Nanobody replacements against a metal-sulfur cluster biosynthetic enzyme

The target is a bacterial metal-sulfur cluster biosynthetic enzyme, or possibly one domain of it.

Target sequence: MEKEEAMNIDSLPENLISVFSEVKHPAIASSLIDLGIIRDVTVDARTVRVTFAFPFPDIPIEDVLVSSIADPIRKLGYEIEHAIEVMTDQERDEFLRLETEGWQGL

Starting nanobody, numbered sequentially along the chain rather than by an antibody scheme: QVQLQESGGGLVQAGGSLRLSCTASGRTSSLPNRGWFRQAPGKEREFVATVDLILDTTDYADSVKGRFTISRDNAKNTVYLQMNSLKPEDTAVYYCAAATPYRYLTAEYAEYWGQGTQVTVSS

Predicted structure:
Amino acid sequence: MEKEEAMNIDSLPENLISVFSEVKHPAIASSLIDLGIIRDVTVDARTVRVTFAFPFPDIPIEDVLVSSIADPIRKLGYEIEHAIEVMTDQERDEFLRLETEGWQGL
Amino acid sequence: QVQLQESGGGLVQAGGSLRLSCTASGRTSSLPNRGWFRQAPGKEREFVATVDLILDTTDYADSVKGRFTISRDNAKNTVYLQMNSLKPEDTAVYYCAAATPYRYLTAEYAEYWGQGTQVTVSS
């Protein structure tokens, strides 16, 4: 029986769940979780580790996206570490679909 | 549908000034990278200036630094290019461009282009 490591935001402390559910993309009205930008979150004692997934390497808004999560987490008294991954083609296609839906009502 | 419309081009003497405008319409909230390119006859389109509306940062081609300034009016969804100390080599069609926040604005990554506005600088 392998220990599962699937991302499960609902298993985090409620104050952390609030951060991940409420932080929105700066350009569209969707949360980073809903867009698939937040891939993996773990908490070990007082350290939160977040994996970000971006549609391309070296994106211009990387620091804005990371800080939008990291700053609230630090304000809650946690240390934060992060890693950055690039989406696969399939993940990117889904991200672009979700992004289009995020602004089609405007 | 996204549309970019340039205006403000014209004929000006060397040393003069012009201000170009680019007004965006349609679903532009996902296109925060805005900028200007230009193309002189027989030459390839070249980068002039960019502004990132999320980061509030600007960048300029070396040939225009200190003479051109890019700015914006978010309420009008408009970016401007103030061109001072114009030289005959600034003569070109100037194009407005826009791109997603996930790519730097280059000729390759620009997703939308305006129709262009002619700037002619006489000696």

All structures and binding effects described here are computed predictions, not measurements.

1. The starting nanobody, our first baseline, has no reliable pose on the target, so neither its L55 in CDR2 nor its Y104 in CDR3 has known contacts. What would you expect L55S and Y104V together to do to binding? They probably weaken it, and the pose stays unresolved. Both replacements remove nonpolar surface, but their effects cannot be separated.

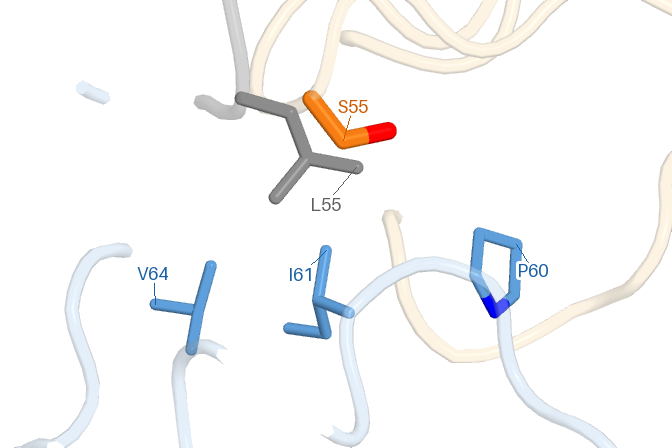
L55S near target P60, I61 and V64, with the old side chain in gray, the new one in orange and target residues in blue. Each close-up shows one of several predicted models, with close polar atoms joined by dashes; the description keeps to bonds found in a majority of the models.

2. This round tries Y104W alone, exchanging the binder's tyrosine, whose partners are unknown, for a larger aromatic. Might the variant be expected to bind more poorly? Yes, poorer binding is expected. The tryptophan brings no dependable pose, so there are no contacts to explain the loss.

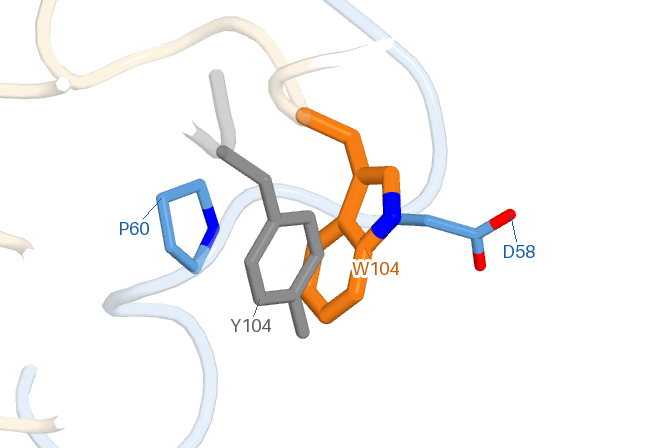
Y104W with target D58 and P60.

3. L55V shortens the binder's still unplaced CDR2 leucine while keeping it hydrophobic. Is this variant a stronger binder? No, it is predicted to be weaker. Its position on the target remains uncertain, though the result suggests that hydrophobicity alone is not enough here.

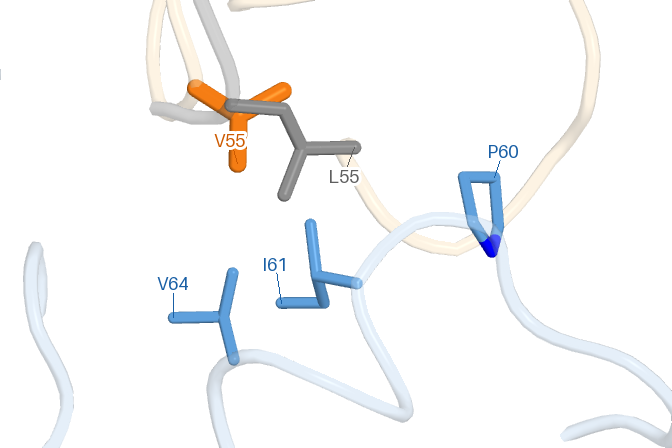
L55V with target P60, I61 and V64.

4. Binder P101, in CDR3, has no established contacts either. What should P101Y do to the strength of binding? It probably lowers it. No trustworthy pose emerges. Proline restricts the backbone, so tyrosine may cost the loop a useful shape.

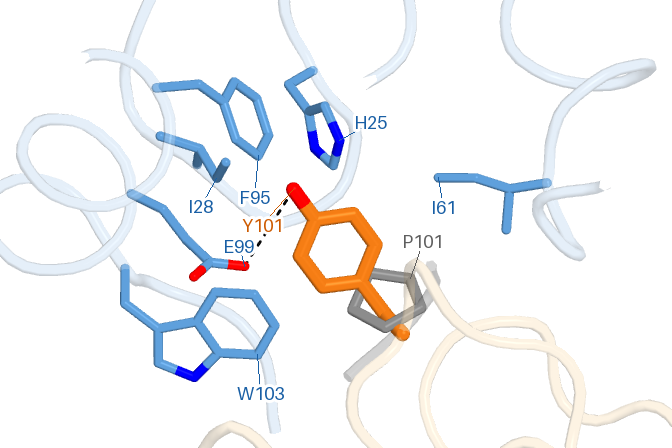
P101Y with target H25, I28, I61, F95, E99 and W103.

5. R27S trades a long, positively charged side chain in the binder's CDR1, with no known partner, for a small polar one. Would you expect binding to suffer? Yes, the prediction is for poorer binding. Arginine's reach or charge may matter, but the variant cannot be placed well enough to tell.

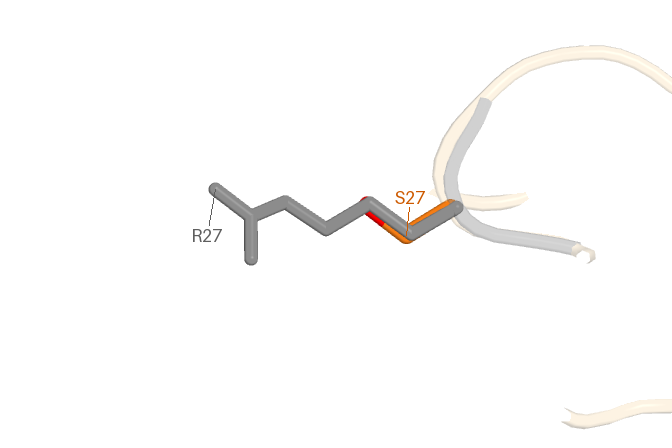
R27S, with the old binder laid onto the new pose and no target residue close enough to draw.

6. L55F puts an aromatic ring in place of the binder's leucine, whose contacts remain undefined. Does it make a stronger binder? No, a weaker one is predicted, again without a settled pose. Both a smaller and a larger hydrophobic residue fall short, hinting that leucine's shape matters. The starting sequence remains the baseline.

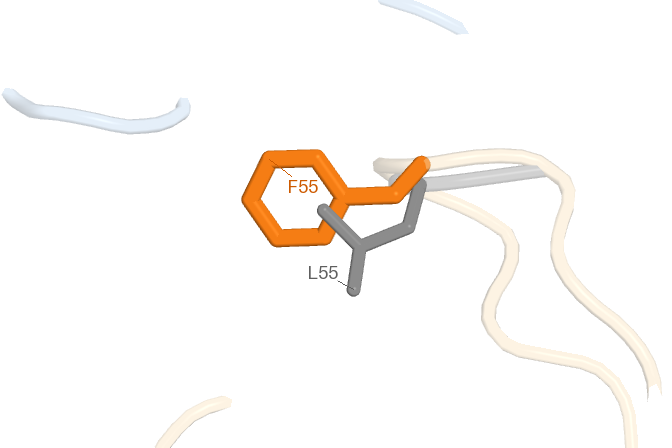
L55F, with the old binder laid onto the new pose and no target residue within drawing range.

7. L31F makes the same exchange in the binder's CDR1, where the leucine also has no assignable contacts. What effect on binding would you anticipate? It probably strengthens it greatly, and the variant becomes the baseline. The nanobody now takes a definable pose, yet F31 makes no consistent contact with the target in this round. The ring may help organize the loop, but its contacts do not explain the gain.

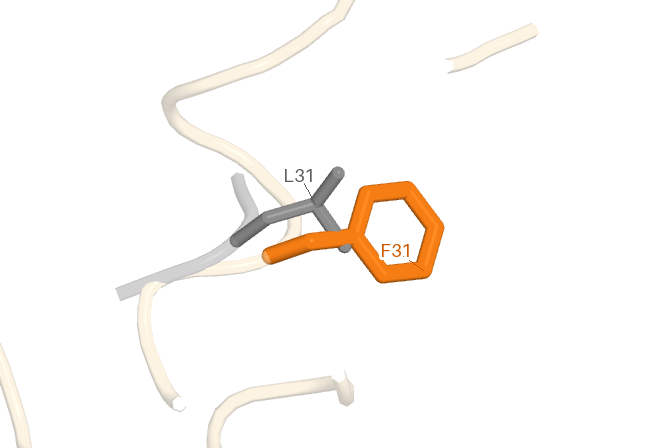
L31F, with no target residue near enough to show.

8. In the new baseline, binder L55 rests against target P60 and I61, and binder R103, in CDR3, lies against target F56. Might L55D with R103G be expected to bind more poorly? Yes, far poorer binding is expected, and the pose becomes unreliable. Aspartate brings charge to a nonpolar patch, while glycine removes the side chain that covered an aromatic ring. Either or both could be responsible.

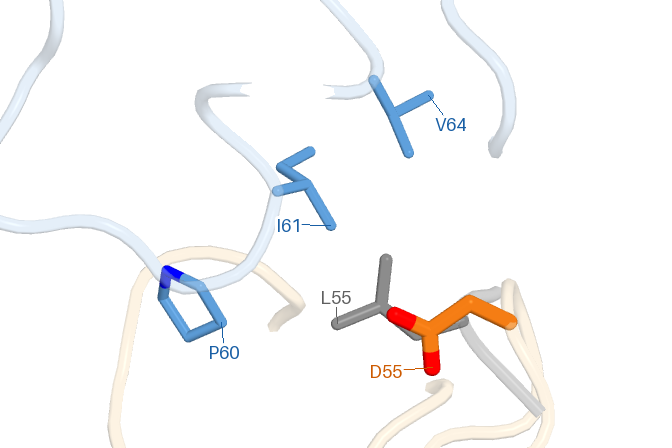
L55D laid onto the earlier design's pose, with target P60, I61 and V64.

9. Binder R27 leans on target T100 and W103, while binder D52, in CDR2, only grazes target P60. Is a variant with R27K and D52P a stronger binder? No, it is predicted to be much weaker and has no dependable pose. Lysine keeps the charge but lacks arginine's flat, hydrogen-bonding tip, and proline may distort CDR2. This round cannot distinguish the two effects.

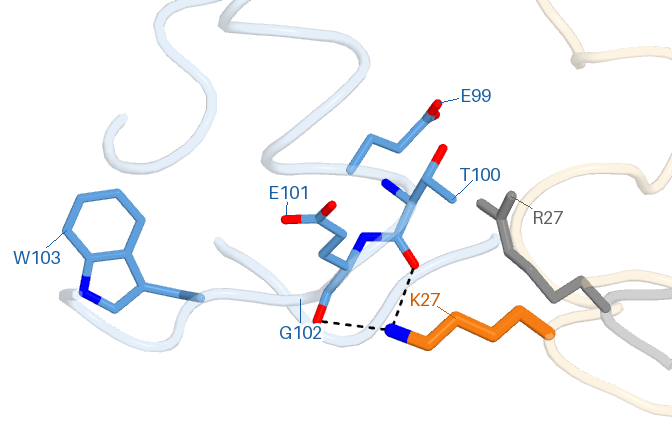
R27K with target E99, T100, E101, G102 and W103.

10. Target P60 is brushed by binder N33, in CDR1, and met more fully by binder Y104. What would N33D and Y104P together do to binding? They probably weaken it sharply, and the nanobody can no longer be placed with confidence. Losing an aromatic ring that suits proline's nonpolar face is a plausible cause, but so is adding negative charge near an acidic target.

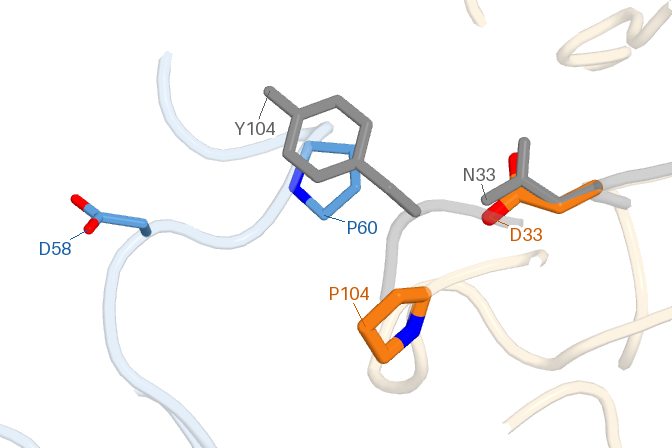
Y104P and N33D laid onto the earlier design's pose, with target D58 and P60.

11. Binder G26, in CDR1, makes only glancing contact with target W103. Should G26D be expected to bind less well? Yes, far less well, with no reliable pose left. So light a contact hardly explains this. The loop may need a backbone conformation that favors glycine, or the acidic target may repel aspartate.

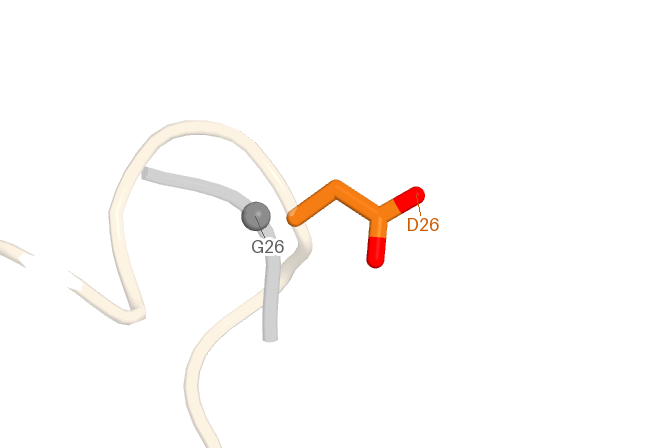
G26D, with no target residue close enough to draw.

12. R27L swaps the binder arginine lying against target T100 and W103 for a purely hydrophobic residue. Is the result a stronger binder? No, the computed binding is much weaker, and the pose dissolves into uncertainty. Alongside the serine result, this suggests that the site wants arginine's length and polar tip, which suit a tryptophan ring and nearby oxygen atoms.

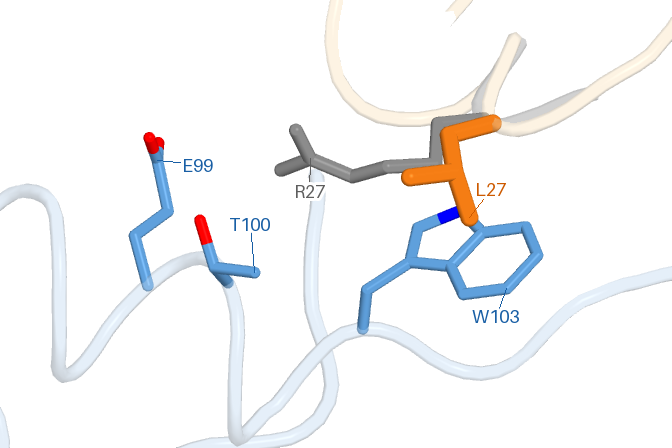
R27L laid onto the earlier design's pose, with target E99, T100 and W103.

13. Binder L53, in CDR2, has no lasting contact with the target. What, if anything, would L53F do to binding? It probably strengthens it, and F53 joins F31 in the baseline. The phenylalanine has no regular target partner either, so the benefit may be indirect, perhaps through support of the loop that carries binder L55.

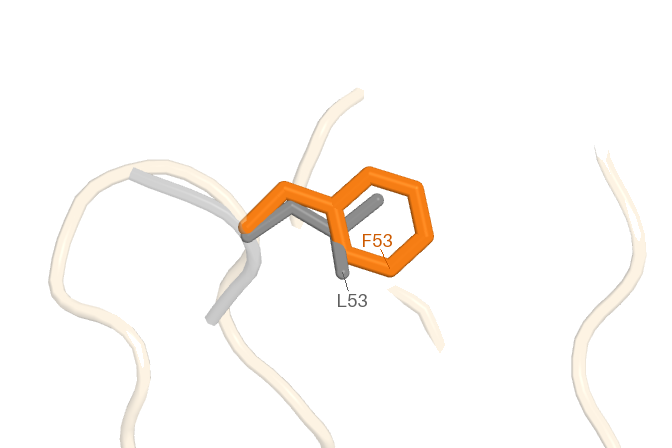
L53F, with no target residue within drawing range.

14. Neither binder P32, in CDR1, nor binder A99, in CDR3, consistently touches the target. Might P32M with A99T be expected to bind more poorly? No, it should bind better, and both replacements enter the baseline. The new residues also stay off the target, but contacts shift around them. Binder T28 now meets target T100, and binder S30 hydrogen-bonds to target W103 and rests on target L106. Hydrogen bonds from binder R27 to target T100 and from binder S29 to target W103 drop out, as does the packing of binder P101 on target I61. The loops seem to resettle, though neither replacement can take the credit alone.

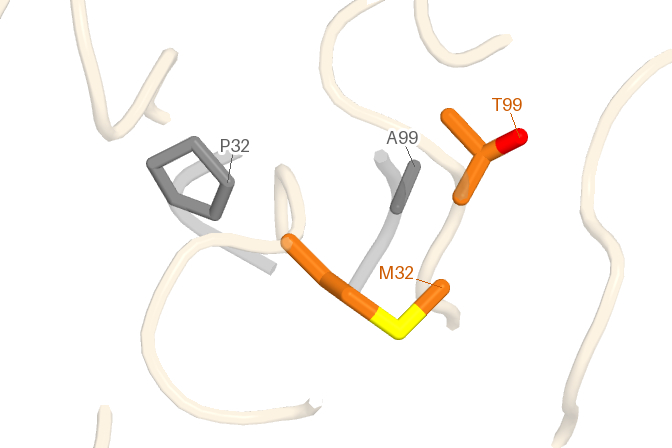
P32M and A99T, with no target residue near enough to show.

15. L55A trims the binder leucine that covers target P60 and I61 down to a methyl group. Does this give a stronger binder? No, a far weaker one is predicted. Alanine only skims target P60, I61 and V64. Binder I54, P101 and Y102 gain contacts with target V64, W103 and H25, respectively, but binder R27 leaves target T100 and W103, and binder S30 loses its hydrogen bond to target W103. Leucine apparently fits this patch in a way that steadies the wider interface, consistent with every other residue tried here faring worse.

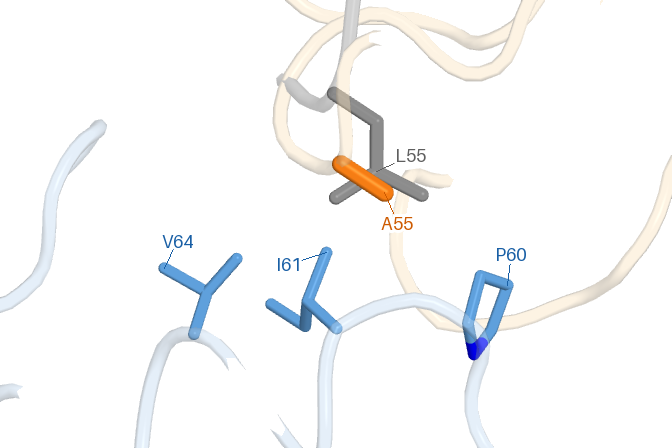
L55A with target P60, I61 and V64.

16. Binder S30 hydrogen-bonds to target W103 and sits against target L106. What would you expect from S30V? It probably weakens binding. Valine holds no steady contact with the target, and binder R27 also comes away from target W103. The likely cause is the loss of serine's hydroxyl, or a branched side chain fitting less easily in its place.

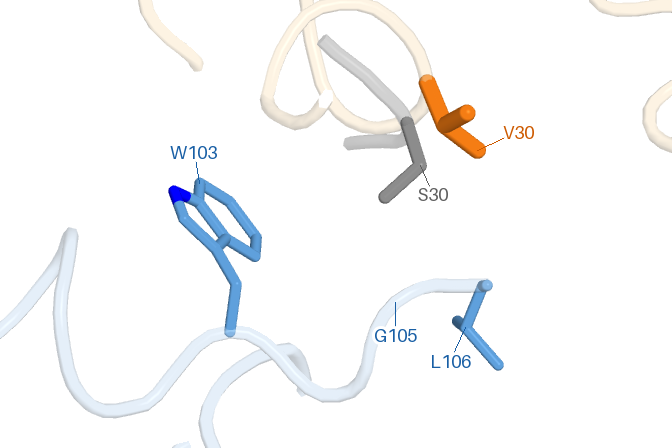
S30V with target W103, G105 and L106.

17. In the current baseline, binder F31 nestles among target A27, I28, E99 and W103. Might F31H be expected to bind more poorly? Yes, poorer binding is expected. Of those partners, histidine keeps only W103, and binder S30 loses touch with target L106. A smaller, more polar ring seems less suited to this largely hydrophobic site.

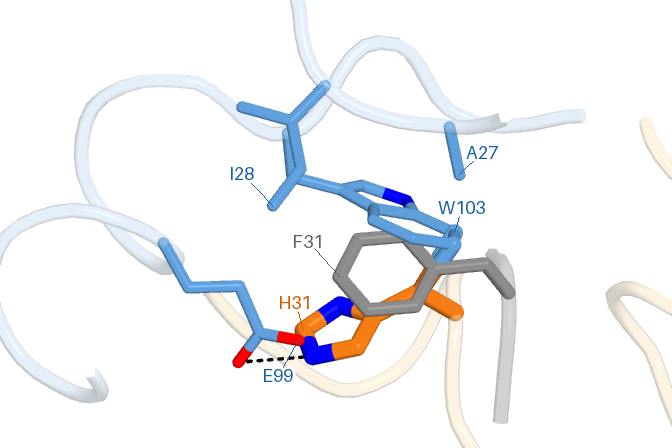
F31H with target A27, I28, E99 and W103.

18. Binder P101 lies at the fringe of target P60, I61 and E99, touching them lightly. Is the P101E variant a stronger binder? No, it is predicted to be much weaker, with no credible pose. Glutamate may be repelled by target E99, but tyrosine also did worse here, so losing proline's hold on the loop is a plausible shared cause.

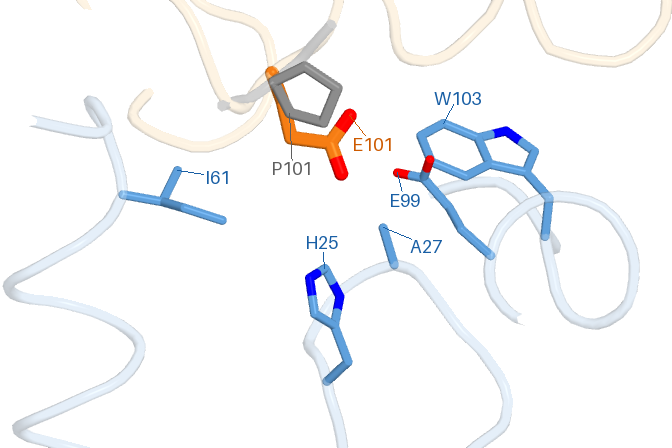
P101E with target H25, A27, I61, E99 and W103.

The best design is the baseline from round 14, carrying L31F, P32M, L53F and A99T. It is predicted to bind far better than the start, and its modelled interface is moderately confident.

Final nanobody: QVQLQESGGGLVQAGGSLRLSCTASGRTSSFMNRGWFRQAPGKEREFVATVDFILDTTDYADSVKGRFTISRDNAKNTVYLQMNSLKPEDTAVYYCAATTPYRYLTAEYAEYWGQGTQVTVSS

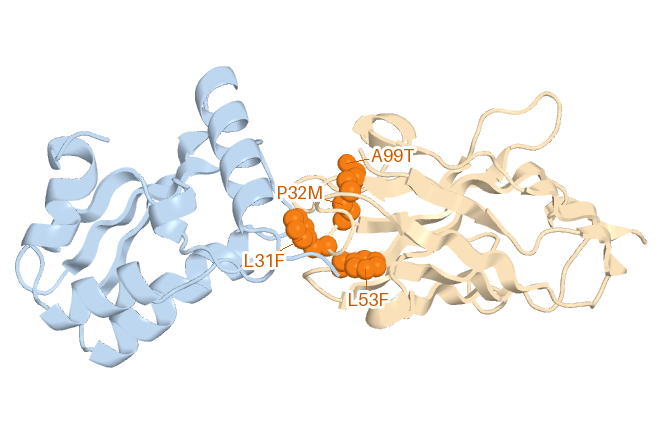
The whole final complex, with the target in pale blue, the binder in pale orange and side chains that differ from the start as orange spheres.

What does this target want from a binder? Around target T100, W103 and L106, the predictions favor a CDR1 with a long arginine at 27, a small hydroxyl-bearing serine at 30 and a nonpolar phenylalanine at 31, which also reaches target A27 and I28. Binder T28 and framework N77 add packing on this side. At target P60 and I61, they favor leucine at binder position 55, supported by binder I54 against target P26, A27 and I61 and by the ring of binder Y104 against target P60.

In CDR3, binder Y102 is modelled as a central anchor, hydrogen-bonding to target H25 and E99 and packing among target P55, F56, I59, I61 and F95, although no round tests it. Binder R103 also covers target F56. The predictions further favor F53 and the pair M32 and T99, which may shape the binder's loops without touching the target.

They argue against resizing binder L55, making binder F31 more polar, or giving up binder G26, R27, S30, P101 or Y104. They also counsel against new acidic residues near this interface: every variant that adds one is predicted to bind far worse, though some carry a second replacement and charge may not be the only cause.